The target is an ADF-H domain-containing protein.

Target sequence: MPLKLDNESELREAQAALFNINSTGGWVMLNYVGPSTVHFAAGGENFEEIVNLLEDDQIQYGVLRIGNIEEKGTLKTTVRDVFFCWIGPGVGIIEKGKKTAFLGDAQQLLQPYHADITVLNKKNFNRENILDRSHPLSGSHVID

Starting minibinder sequence: METEEERRERRLRELEEQMAYHFSEMEDDAEEIARADGEEARYYAKEFNYNFRMFQFFLQLYLKLS

Predicted starting complex, target first:
């Protein structure tokens, strides 16, 4: 049984704005509204706003754009689009098992993006850690 | 001020610009893949795939609207 999105048209419009070639940032986020159903409920321009929406008892998915990135020795696009999965510390082990089985479906719903990360700690959800954990050569894709 | 048909045509042009941008980036990525080796080539291969998926994303919106 795949993960269902109940307002796909709204998500696709928000993604079009987020992924606009003139966009230097932004984010979209999905919240569960049923055991296997998610809803696009929020988007914004400043990814730091996401922290206020992360709930300790929820698993939440999103994509954010980090802009103004420079790589040593190359001139590249100035943005990186990053999928994230928030797993709240209050989520029980059975719910974690059931909902993380949908991770692939959530990733597919939120394509495209450069990289994916898992977020376990709100305090460490910042530009520096996002860039480090989403880097192609990173040793870890988890923010804890 | 803008009619519905004018808005639709403007949105189609904007989508074409997004598609053209990502296709051009794919061409640049392909040139870098051919030049590079090892880790650098893998880096540009990932960039190529990202741009291809962005191209497809905007293409789907274009087809739905057209």

All structures and effects on binding described here are computed estimates, not measurements.

The first mutant, combining Asp29Thr, Phe57Leu and Leu61Arg, is predicted to be a worse binder. In the starting design, Phe57 of helix 2 lies against target Gln15, Ala16, Phe19 and Pro112, Leu61 grazes target Arg12 and Ala16, and Asp29 has no lasting contact. The mutant cannot be placed reliably on the target. Losing the ring or bringing a positive charge near Arg12 could be responsible.

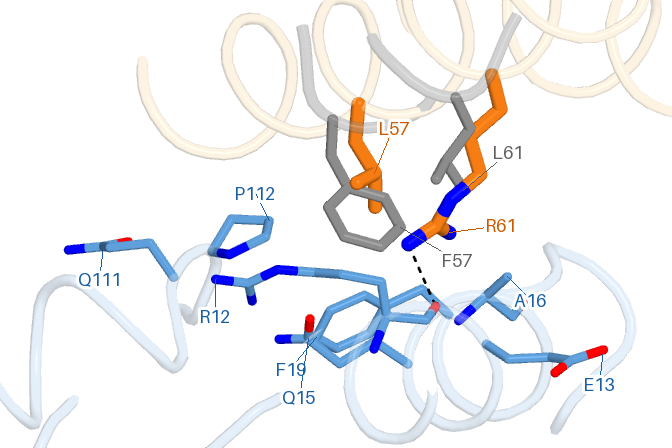
Phe57Leu and Leu61Arg near target Arg12, Ala16, Phe19 and Pro112, with old side chains gray, new ones orange and target residues blue. In every panel, a dashed line is a polar contact in that particular model; the text follows the consensus of the predictions, so the two can differ.

Glu16Ala probably binds far more tightly than the starting design, and becomes the running best. Neither residue at this helix 1 position holds a target contact, so the interface offers no direct explanation. Alanine favors helices and removes a charge from a glutamate-rich stretch, which may steady the binder.

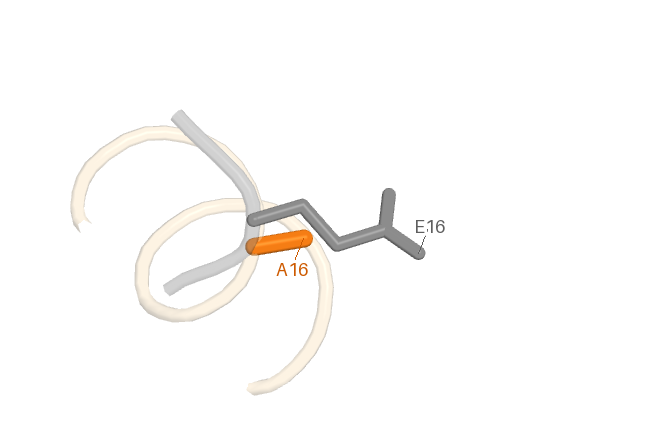
Glu16Ala, with no target residue close enough to draw.

Asp28Gly leaves predicted affinity about as it is, and is not kept. Neither aspartate nor glycine engages the target persistently from this part of helix 1.

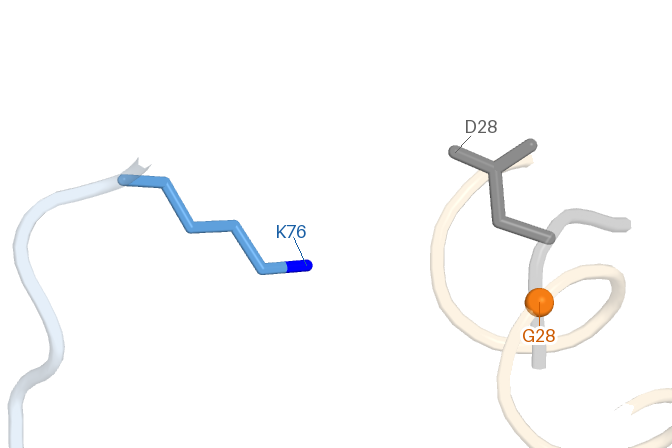
Asp28Gly beside target Lys76.

The Phe57Gly swap severely compromises predicted affinity. Glycine gives up the ring's contacts with target Gln15, Ala16, Phe19 and Pro112, and the binder's Met54 and Phe58 also lose hold of Phe19. The ring appears to organize a hydrophobic cluster, although glycine may also loosen the helix.

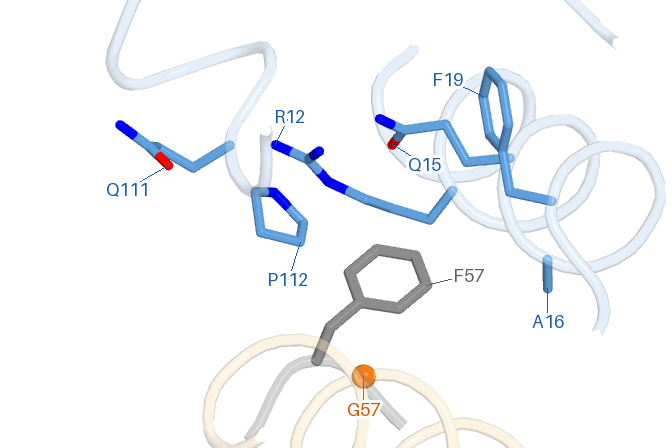
Phe57Gly near target Gln15, Ala16, Phe19 and Pro112.

Phe58Ala gives a worse binder in the prediction. Phe58 covers target Ala16 and Phe19, which alanine fails to reach, and the binder's Gln18 loses its hydrogen bond to the backbone of target Ile21. A new salt bridge between binder Asp28 and target Lys76 apparently cannot compensate.

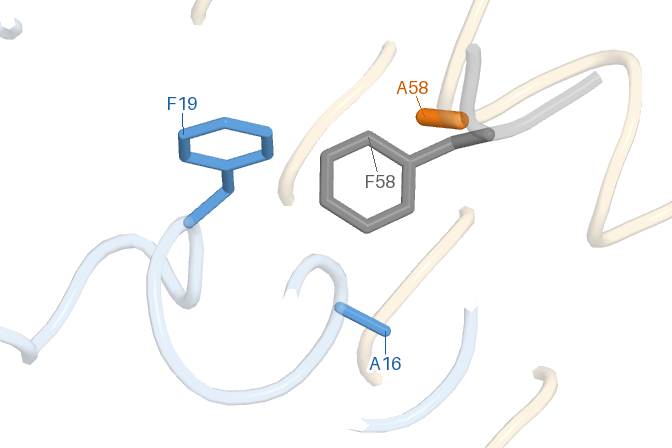
Phe58Ala beside target Ala16 and Phe19.

The mutant carrying Met1His, Glu17Val and Phe58Trp is probably tighter than the running best, and replaces it with all three swaps. Trp58 retains target Ala16 and Phe19 and extends to Asn20. Val17 brushes target Ile21, where glutamate had no lasting contact, while position 1 stays uninvolved. Binder Glu39 also settles against target Leu137. The larger ring is a plausible contributor, but no swap is tested alone.

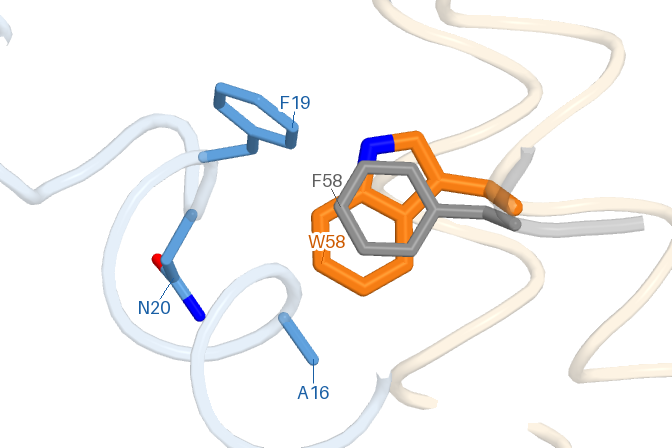
Phe58Trp beside target Ala16, Phe19 and Asn20.

Asn49Thr has essentially no effect on predicted affinity, and is set aside. Neither side chain engages the target from this helix 2 site. Binder Glu39 lets go of target Leu137, suggesting that this contact matters little.

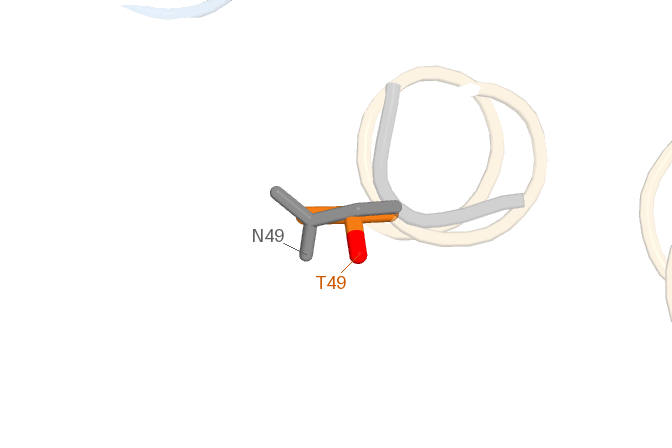
Asn49Thr, with no target residue within drawing range.

The Lys46His swap largely spares predicted affinity, and the running best stands. Lysine only skims target Pro136 from helix 2, so little seems to be lost when histidine fails to do so.

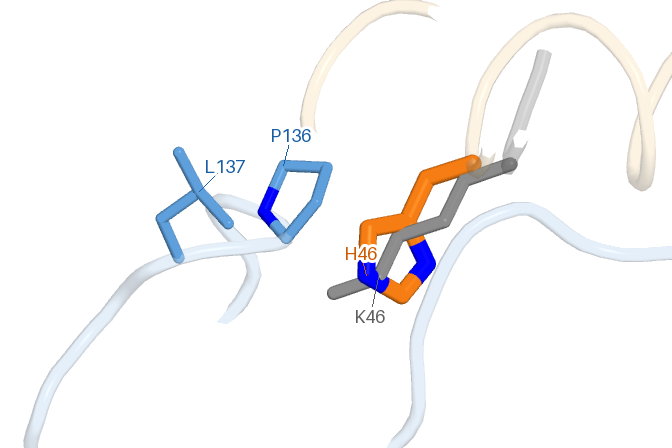
Lys46His near target Pro136 and Leu137.

Lys46His together with Glu47Met and Ser66Asp yields no appreciable change in computed binding. His46 now rests on target Pro136, and Met47 meets both Pro136 and His114, the latter only grazed by glutamate. Binder Tyr43 gains target His135, while terminal position 66 remains free. Extra packing along this loop seems to bring little, and the swaps are dropped.

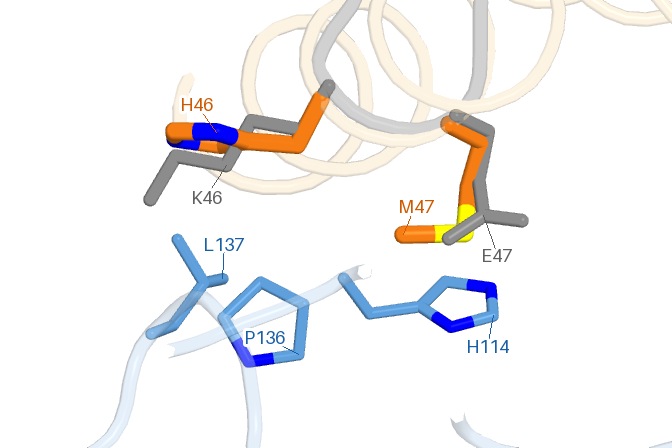
Glu47Met and Lys46His near target His114, Pro136 and Leu137.

Glu4Pro is probably indistinguishable from the running best, which is retained. Neither residue contacts the target steadily, and proline is often tolerated near the start of a helix. The contact between binder Glu39 and target Leu137 again lapses without evident cost.

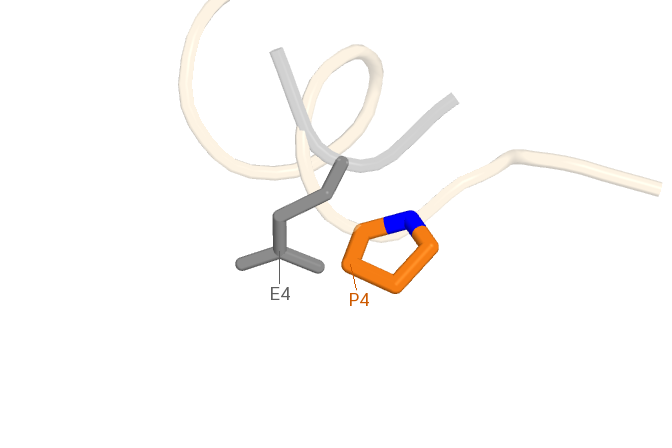
Glu4Pro, with no target residue near enough to show.

Combining Gln18Ser, Glu47Thr and Arg53Tyr weakens predicted affinity. Gln18, in helix 1, lies against target Asn20 and Ile21 and hydrogen-bonds to the Ile21 backbone, whereas the shorter serine merely brushes Ile21. Thr47 loses a faint contact with target His114, and Tyr53 keeps target Pro112 but not Gln111. The missing hydrogen bond is a reasonable suspect, though the effects cannot be separated.

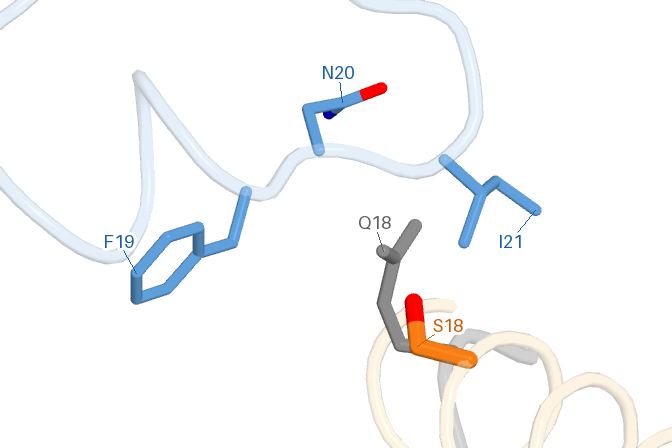
Gln18Ser beside target Phe19, Asn20 and Ile21.

The Ile33Val swap preserves modelled affinity without displacing the running best. It trims a methylene group from a helix 1 residue that has no persistent target contact before or after.

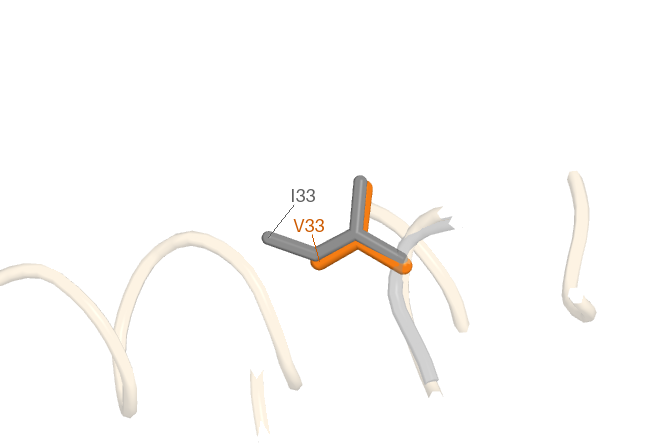
Ile33Val, with no target residue close enough to draw.

Arg11Lys makes about no difference to predicted binding, and is not adopted. Arg11, in helix 1, forms a salt bridge with target Glu13 in the starting design, but this is already absent in the running best. Lysine conserves the charge and likewise finds no partner on the target.

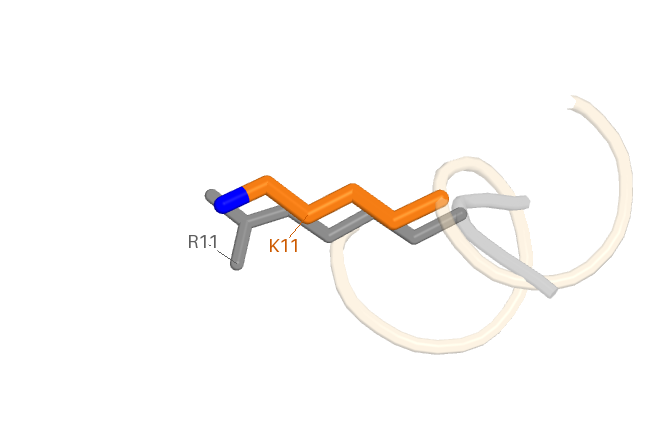
Arg11Lys, with no target residue within drawing range.

The mutant with Tyr21Lys, Glu25Gln and Leu61Val is probably far looser than the running best. Binder Lys21 still lies against target Ile21, as tyrosine does, while Gln25 and Val61 lose only light contacts with target Lys76 and Ala16, respectively. These changes hardly explain so large a drop. A flexible, charged lysine may cover isoleucine less well than a ring, and neutralizing Glu25 may remove an attraction to Lys76.

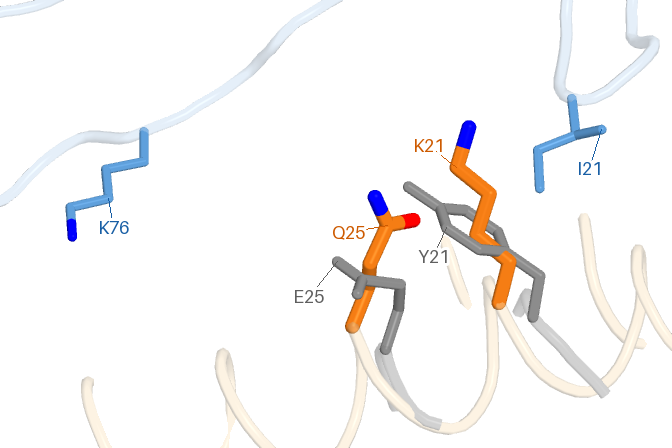
Tyr21Lys and Glu25Gln near target Ile21 and Lys76.

Phe57Met lowers predicted affinity. Methionine keeps target Phe19 but loses Gln15, Ala16 and Pro112. Taken with the glycine mutant and the one containing leucine, this suggests that the site calls for a broad, rigid ring, and that hydrophobicity alone is insufficient.

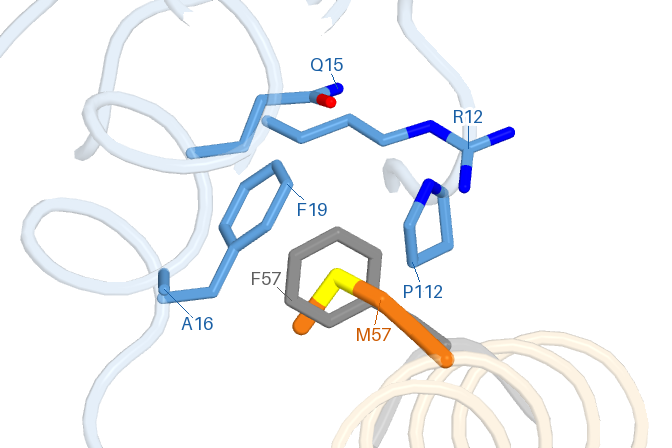
Phe57Met near target Gln15, Ala16, Phe19 and Pro112.

Together, Tyr21Phe, Tyr50Val and Arg53Gln leave predicted affinity roughly intact, and are not carried forward. Phe21 maintains the contact with target Ile21. Val50, in helix 2, keeps target Tyr113 and His114 but surrenders both packing and a hydrogen bond with Asp81. Gln53 holds target Pro112 without Gln111, and binder Glu39 releases target Leu137. Unless the swaps offset one another, both tyrosine hydroxyls and the charge of Arg53 appear dispensable.

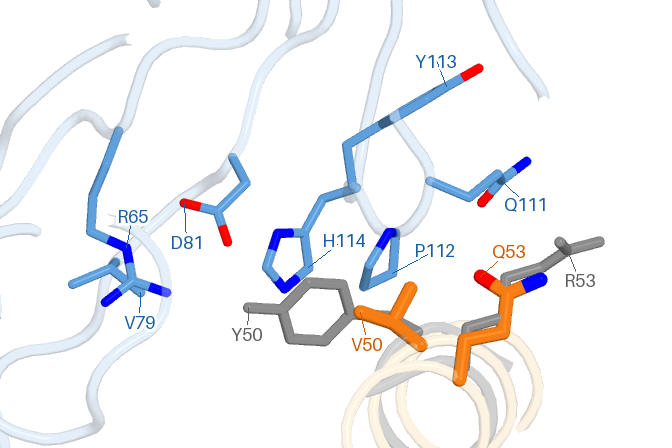
Tyr50Val and Arg53Gln near target Asp81, Gln111, Pro112, Tyr113 and His114.

The best design overall carries Met1His, Glu16Ala, Glu17Val and Phe58Trp. It is predicted to bind far better than the starting design, and its interface is modelled with confidence.

Final sequence: HETEEERRERRLRELAVQMAYHFSEMEDDAEEIARADGEEARYYAKEFNYNFRMFQFWLQLYLKLS

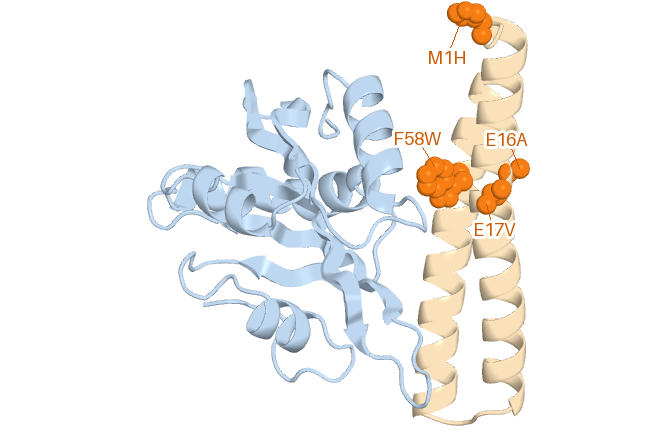
The final complex, with the target pale blue, the binder pale orange and side chains differing from the start as orange spheres.

Above all, the predictions favor a binder that covers the hydrophobic surface around target Ala16, Phe19 and Pro112. Phenylalanine at binder position 57 and a large aromatic at 58, tryptophan in the best design, carry this patch, supported by Met54. On helix 1, the predictions appear to favor glutamine at 18, long enough to hydrogen-bond to the target Ile21 backbone, and an aromatic at 21, though both inferences rest on combined swaps. Alanine is favored over glutamate at binder position 16, despite making no contact.

Binder positions 50 and 53 seem more permissive, accepting valine and glutamine while still meeting the target from Pro112 to His114, and added packing around target Pro136 brings no predicted gain. The swaps to avoid are those that shrink or remove the rings at 57 and 58 and, less certainly, those that shorten Gln18 or place a positive charge at binder position 21 or 61.